Redesigning a minibinder for an AsnC family regulator

The target is an AsnC family transcriptional regulator from Acinetobacter.

Target sequence: MNDTDDQILGLLRKNARISITDLAAKIKVSRATIQKRIEYMERHGIIHGYTIRVKPNVDKNIIRAWMYIQVEGNKTNTVTQQLCLEPAILKLHTTNGKWDLLVELESDSLENFDRILDRVRTITGISNTETSILLSTYKA

Starting binder: SYSRRQFRFYLRAYIIVLRLEGKGNYRRHLYEFFRKMRRQGLLDGIPDDESIAIVEEVLAEAQ

Modelled complex:
């Protein structure tokens, strides 16, 4: 990693659709250098990928839910490792109070929602869950 | 506010939650959920008698 790589990453974080030409102009290196460094960072996992942010509720059939989880004894590490394998789980947190974990999840159908909740229920170490379906979002 | 299709969809989603969390008395839980959605204005586009009919339809499916 060099100063050019850091500058590229900073600009891509702001706008991943910035052109090679604009990157080269802003950083004051050749387009060939920019292309080479981006390809290097992609190949070596320094850039894991690119994503988009979309308007919430783009699909009318999206279910968003928060699930509170109580974990038996000292099984939190095992349970969290298994939960991290679930693609539908967007965020996983430890919490204080009577619940041990909070999961934010999203599903594109009732069938997927059923399967996700069933898989979570079968994880050894989970003693109780409470799921809240998000009905409206007033502030995002 | 919700359409009739959206209302039915959310009731069905809640039945899934109730079943997998081992909660009985689907009628009580679904009516509590219905009343909450109505209080929040989500059902203003659906006449009360039609909303109740939809709740009963979903309850019948869950039996």
């Amino acid at each position: 990693m060099n100063d050019t790589d850091d500058q590229i990453l900073g600009l891509l974080r702001k706008n991943a659709r910035i052109s090679i030409t604009d990157l080269a102009a802003k950083i004051k290196v050749s387009r060939a250098t920019i292309q080479k460094r981006i390809e290097y960072m992609e190949r070596h996992g320094i850039i894991h990928g690119y994503t988009i942010r979309v308007k919430p509720n783009v699909d009318k059939n999206i279910i968003r839910a928060w699930m509170y989880i109580q974990v038996e004894g000292n099984k939190t590490n095992t349970v969290t490792q298994q939960l991290c394998l679930e693609p539908a789980i967007l965020k996983l947190h430890t919490t204080n109070g009577k619940w041990d974990l909070l999961v934010e999840l999203e599903s594109d159908s009732l069938e997927n929602f059923d399967r996700i909740l069933d898989r979570v229920r079968t994880i050894t170490g989970i003693s109780n869950t409470e799921t809240s379906i998000l009905l409206s979002t007033y502030k995002a | 506010s919700y359409s009739r299709r959206q209302f039915r969809f959310y009731l069905r989603a809640y039945i899934i939650v109730l079943r997998l969390e081992g909660k009985g008395n689907y009628r009580r839980h679904l009516y509590e959920f219905f009343r909450k959605m109505r209080r929040q204005g989500l059902l203003d586009g659906i006449p009360d008698d039609e909303s109740i009919a939809i709740v009963e339809e979903v309850l019948a499916e869950a039996q």

Every structure and binding effect here is predicted by computation, and none comes from experiment.

What happens when the binder swaps R to V at position 5, I to L at position 16 and S to A at position 51? Only I16, on the first helix, has steady contacts, with the target's L110, F113 and D114.

Result: The variant ranks higher and becomes the incumbent, the design to beat. L16 meets the target's F113 and D114, V5 and A51 make no steady contact, and binder R19 loses its salt bridge to target D114. These contacts do not explain the gain.

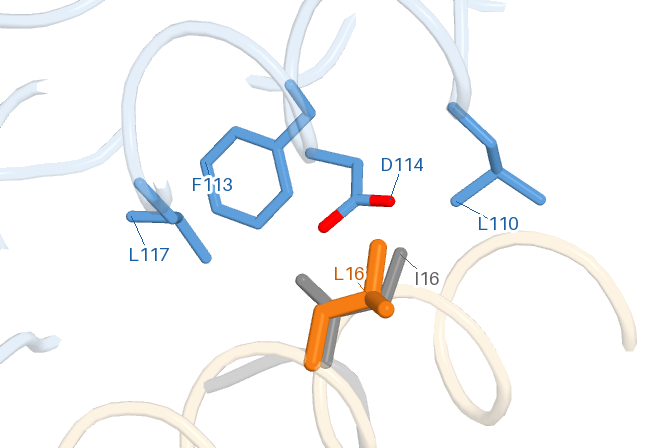
I to L at position 16 near target L110, F113 and D114, with the old side chain gray, the new one orange and target residues blue. Only one of the repeated predictions is pictured each time, with dashes for its possible hydrogen bonds; the discussion ignores those that don't recur across predictions.

How about L to I at position 20 and L to F at position 42? L20 lies against the target's L117 and R121, and L42, in a loop, against its L135.

Result: This pair ranks lower. I20 adds the target's D118 and F42 adds its S136, so touching more residues is evidently not enough.

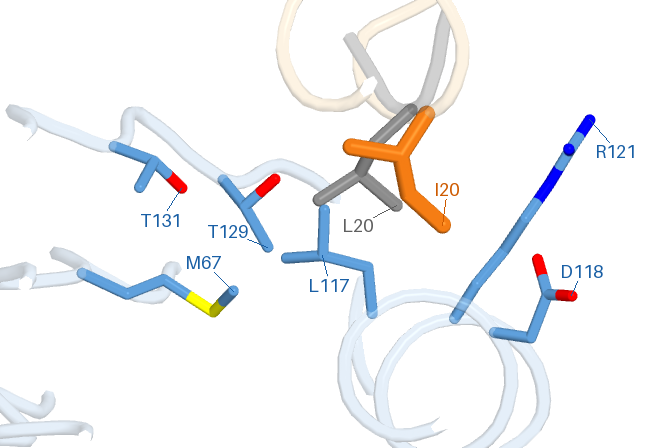
L to I at position 20, with target L117, D118 and R121.

What of Q to R at position 6 and V to I at position 17? Q6 grazes the target's K60, while V17 sits against its F113, T131 and I133.

Result: The variant ranks higher, and both swaps carry forward. R6 hydrogen-bonds to the target backbone at V58 and K60, and I17 keeps valine's partners. The new bonds or a fuller hydrophobic fit could be responsible.

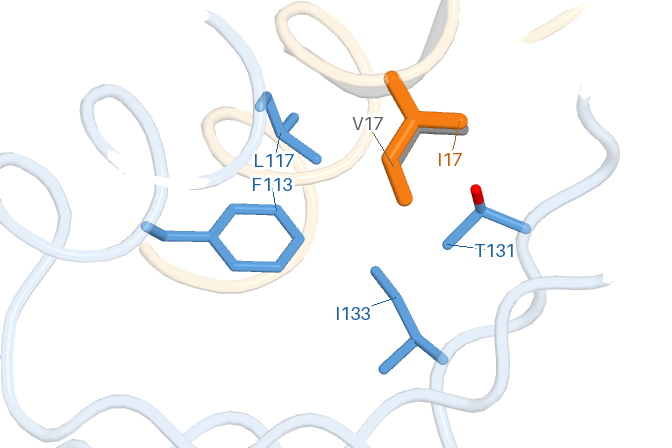
V to I at position 17, with target F113, T131 and I133.

Suppose we swap L to E at position 20 and L to E at position 42? These leucines cover the target's L117 and R121, and its L135, respectively.

Result: It ranks lower. E20 hydrogen-bonds to the target's T129, while binder E21 loses its bonds to target T129, E130 and T131. E42 leaves the target's L135 for a bond to S136. The new bonds probably do not repay those losses.

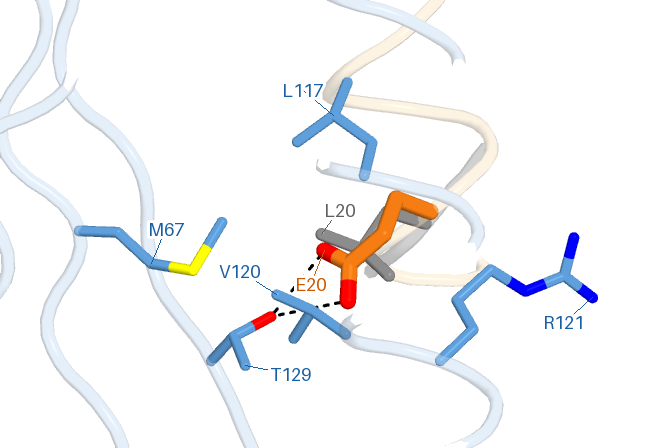
L to E at position 20, with target L117, R121 and T129.

What follows from R to E at position 12 and I to R at position 17? R12 rests on the target's L110, and I17 on its F113, T131 and I133.

Result: The variant ranks far lower, and the binder cannot be placed reliably. Forcing a charge into the hydrophobic patch at position 17 is a plausible cause, though the charge reversal at 12 may contribute.

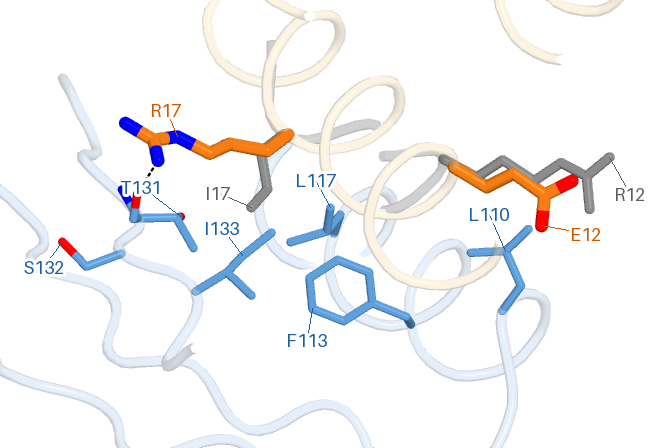
I to R at position 17 and R to E at position 12, with target L110, F113 and I133.

And E to N at position 21 with Q to Y at position 40? E21 hydrogen-bonds along a target strand, to the T129 and T131 side chains and the E130 and T131 backbone. Q40, on the second helix, only brushes target L135.

Result: The pair ranks lower. Y40 settles against the target's L135, but N21 bonds only to its T129. The shorter, neutral side chain seems unable to span the strand as glutamate does.

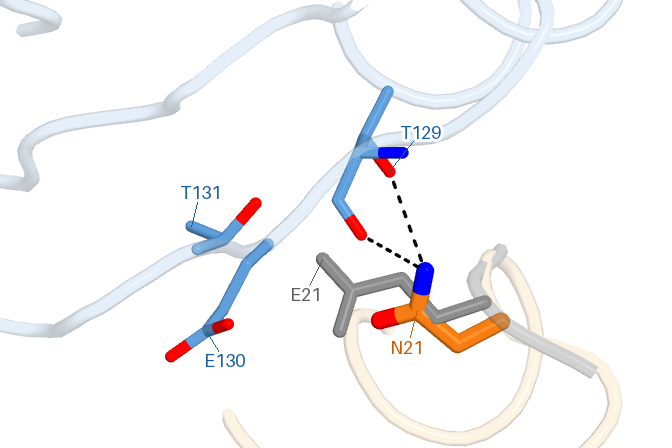
E to N at position 21, with target T129, E130 and T131.

What about Y to M at position 10, L to W at position 20 and E to R at position 21? Y10 bonds to the target's I62 backbone and touches its I133 and L135. L20 meets target L117 and R121, and E21 holds the strand.

Result: Together they rank far lower. M10 keeps the hydrophobic contacts without the bond, W20 adds the target's D118, and R21 merely skims its R121. Losing the strand bonds probably matters, since arginine cannot accept hydrogen bonds as glutamate does.

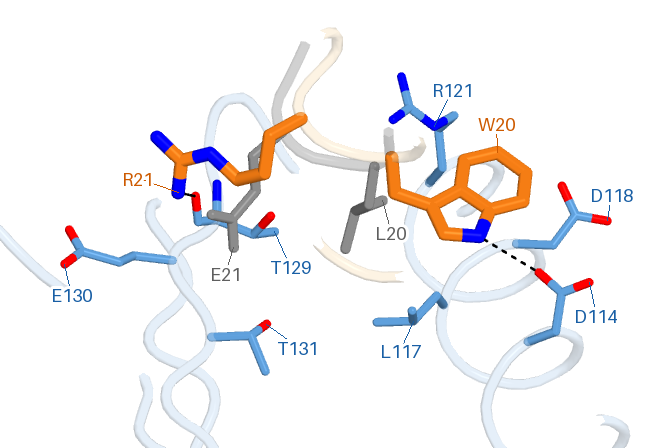
L to W at position 20 and E to R at position 21, with target L117, R121, T129 and T131.

How does the binder fare with Y to L at position 10 and A to M at position 13? Y10 engages the target's I62, I133 and L135, and little A13 sits against its I63 and F113.

Result: It ranks lower. M13 keeps alanine's partners, but L10 trades all of tyrosine's for target I63. Lost reach at 10 or crowding at 13 could explain the drop.

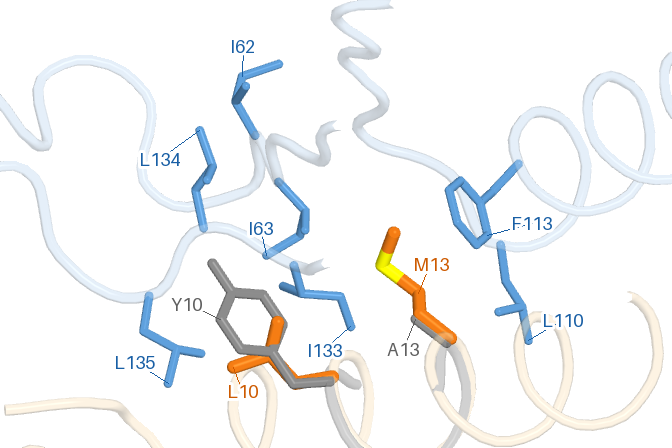
A to M at position 13 and Y to L at position 10, with target I63, F113, I133 and L135.

Now, what of Y to F at position 2, I to V at position 17 and L to S at position 20? Y2 bonds to the target's L135 backbone, I17 meets its F113, T131 and I133, and L20 its L117 and R121.

Result: The ranking is about level, and the incumbent stays. F2 leans on target L135 without the bond, V17 keeps the same partners, and S20 retains only target L117. Unless effects cancel, these positions tolerate some trimming.

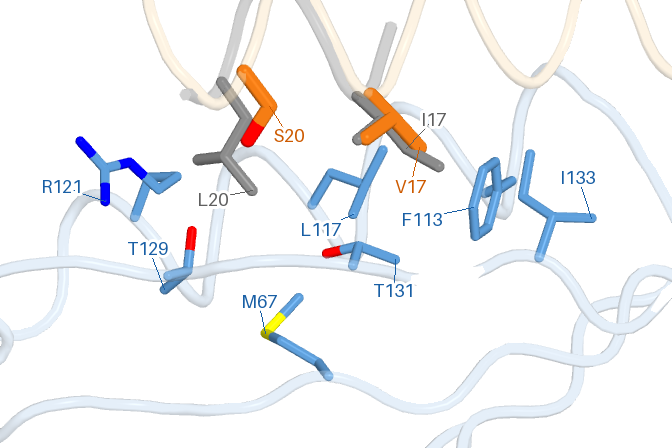
I to V at position 17 and L to S at position 20, with target F113, L117 and I133.

What do L to R at position 16 and E to D at position 21 do? In the incumbent, L16 touches the target's L110 and D114, and E21 bonds along its T129 to T131.

Result: They rank lower, despite new salt bridges from R16 to target D114 and from binder K23 to target E130. D21 still bonds to both target threonines, but loses the E130 backbone bond and sits near that residue's negative charge, which may offset the gains.

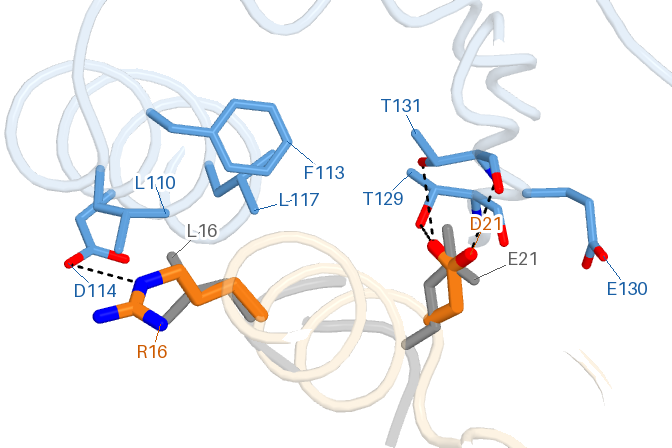
E to D at position 21 and L to R at position 16, with target D114, T129, E130 and T131.

Consider F to W at position 9 and A to L at position 13: what changes? F9 lies across the target's N61, I63, S109 and L110, and A13 against its I63 and F113.

Result: This variant ranks far lower. W9 shifts toward the target's D108, L13 meets its L110, F113 and I133, and binder I17 loses touch with F113. The added bulk may prop the helix away from its seat.

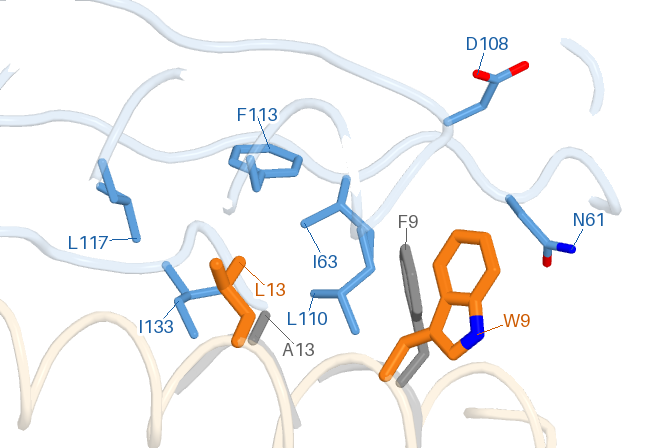
F to W at position 9 and A to L at position 13, with target I63, D108, L110 and F113.

What if we swap R to I at position 6, E to D at position 21 and L to M at position 42? R6 bonds to the target backbone at V58 and K60, E21 holds the strand, and L42 touches target L135.

Result: The trio ranks far lower. I6 lies along the target's V58 to N61 without hydrogen bonds, D21 again misses its E130 backbone, and M42 adds its S136. The lost bonds are plausible causes, though no swap can be singled out.

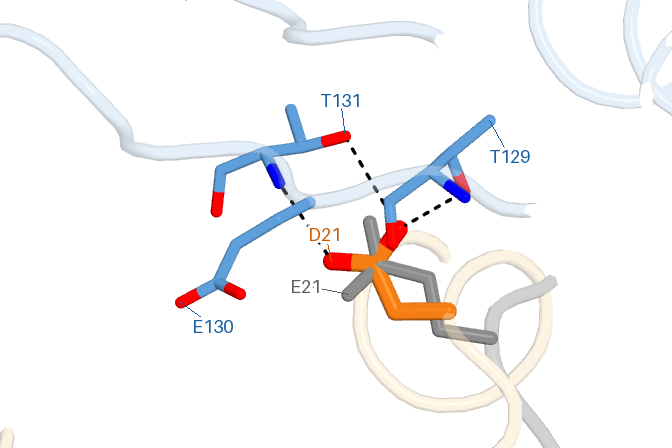
E to D at position 21, with target T129, E130 and T131.

How about I to F at position 17 and R to W at position 19? I17 occupies the patch of target F113, T131 and I133, while R19 only grazes target R121.

Result: The design ranks far lower. W19 rests on the target's R121, and F17 reaches further, to its A65, M67, L105 and L117. Yet binder A13 loses target F113 and binder E21 loses part of its strand bonding, suggesting that the ring displaces its neighbours.

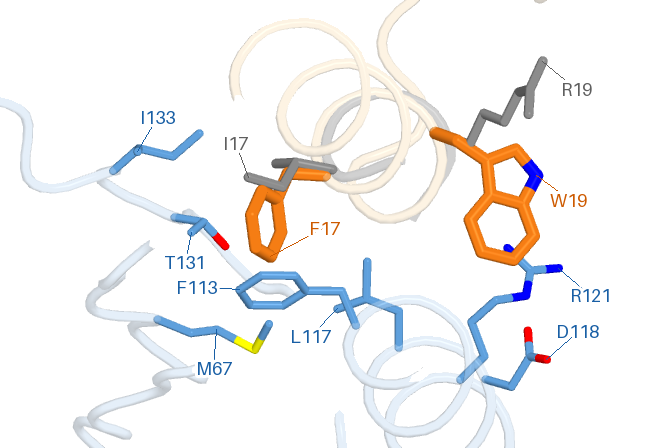
I to F at position 17 and R to W at position 19, with target M67, F113, R121 and I133.

And L to I at position 20 with L to T at position 42? L20 contacts the target's L117 and R121, and L42 its L135.

Result: It ranks lower. I20 keeps those partners, but T42 abandons target L135 and scarcely reaches S136. Lost hydrophobic cover may contribute, although I20 also appeared in an earlier losing pair.

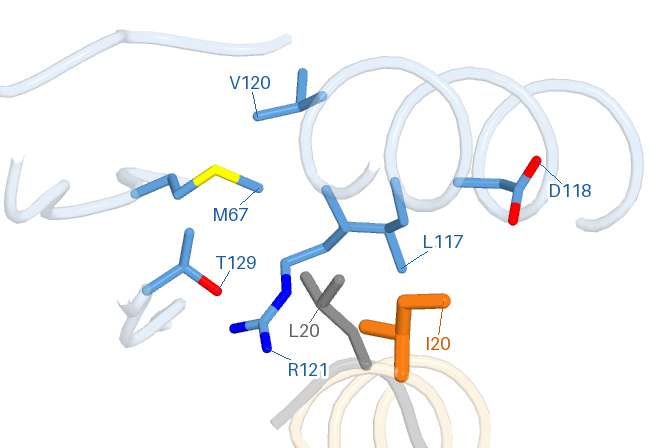
L to I at position 20, with target L117 and R121.

What comes of L to I at position 16 and L to Q at position 20? L16 touches the target's L110 and D114, and L20 its L117 and R121.

Result: The variant ranks higher and takes over as incumbent. I16 adds the target's F113. Q20 hydrogen-bonds to its D114, lies against L117 and D118, and bonds through its own backbone to R121. Binder R19 regains the salt bridge to target D114. Glutamine plausibly suits this charged rim, though the two swaps are not tested separately.

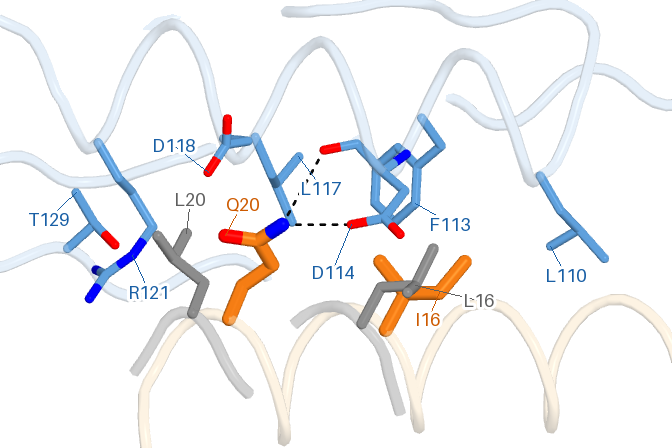
L to Q at position 20 and L to I at position 16, with target F113, D114, L117 and D118.

What about F to I at position 9 and Q to R at position 20? F9 now touches the target's N61, I63 and L110, while Q20 bonds to its D114 and R121.

Result: The two designs rank about equally, so the incumbent remains. I9 keeps the same partners. R20 forms salt bridges with the target's D114 and D118, but binder R19 loses its own, so one interaction may simply replace another.

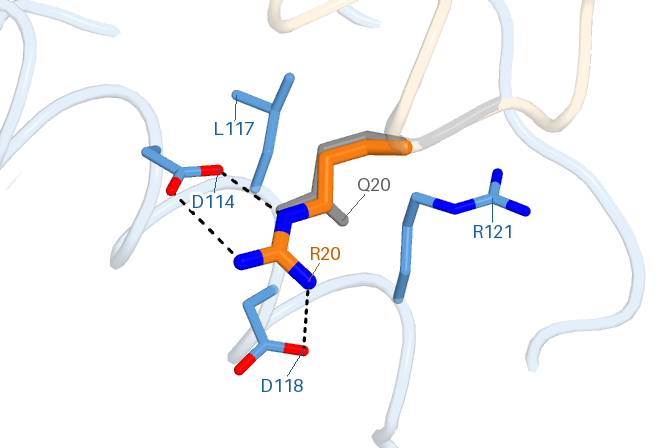
Q to R at position 20, with target D114, D118 and R121.

The best design carries V5, R6, I17, Q20 and A51, with position 16 back at isoleucine. It ranks far higher than the start, and its predicted interface is confident.

Final binder: SYSRVRFRFYLRAYIIILRQEGKGNYRRHLYEFFRKMRRQGLLDGIPDDEAIAIVEEVLAEAQ

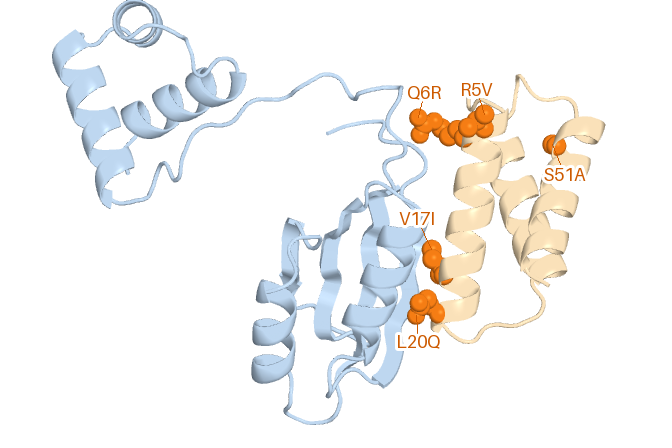
The final complex, with the target pale blue, the binder pale orange and side chains that differ from the start as orange spheres.

What does this target want? With swaps tested only in groups, the lessons are inferences. The predictions favor a binder helix that covers the target's I63, L110, F113 and I133 with closely fitted side chains: phenylalanine or isoleucine at 9, tyrosine at 10, alanine at 13, isoleucine or leucine at 16, and isoleucine or valine at 17. Binder F33 and L42 cover the target's L135.

Around that core, they favor glutamate at 21 for the target's T129 to T131 strand, and glutamine or arginine at 20 facing its acidic D114 and D118. Arginine at 6 accompanies a gain, though its bonds are not among the final model's steady contacts.

The predictions weigh against extra bulk at 9, 13 or 17, a charge at 17, and replacing Y10, E21 or L42. Added contacts often accompany a lower rank, so fit appears to matter more than reach.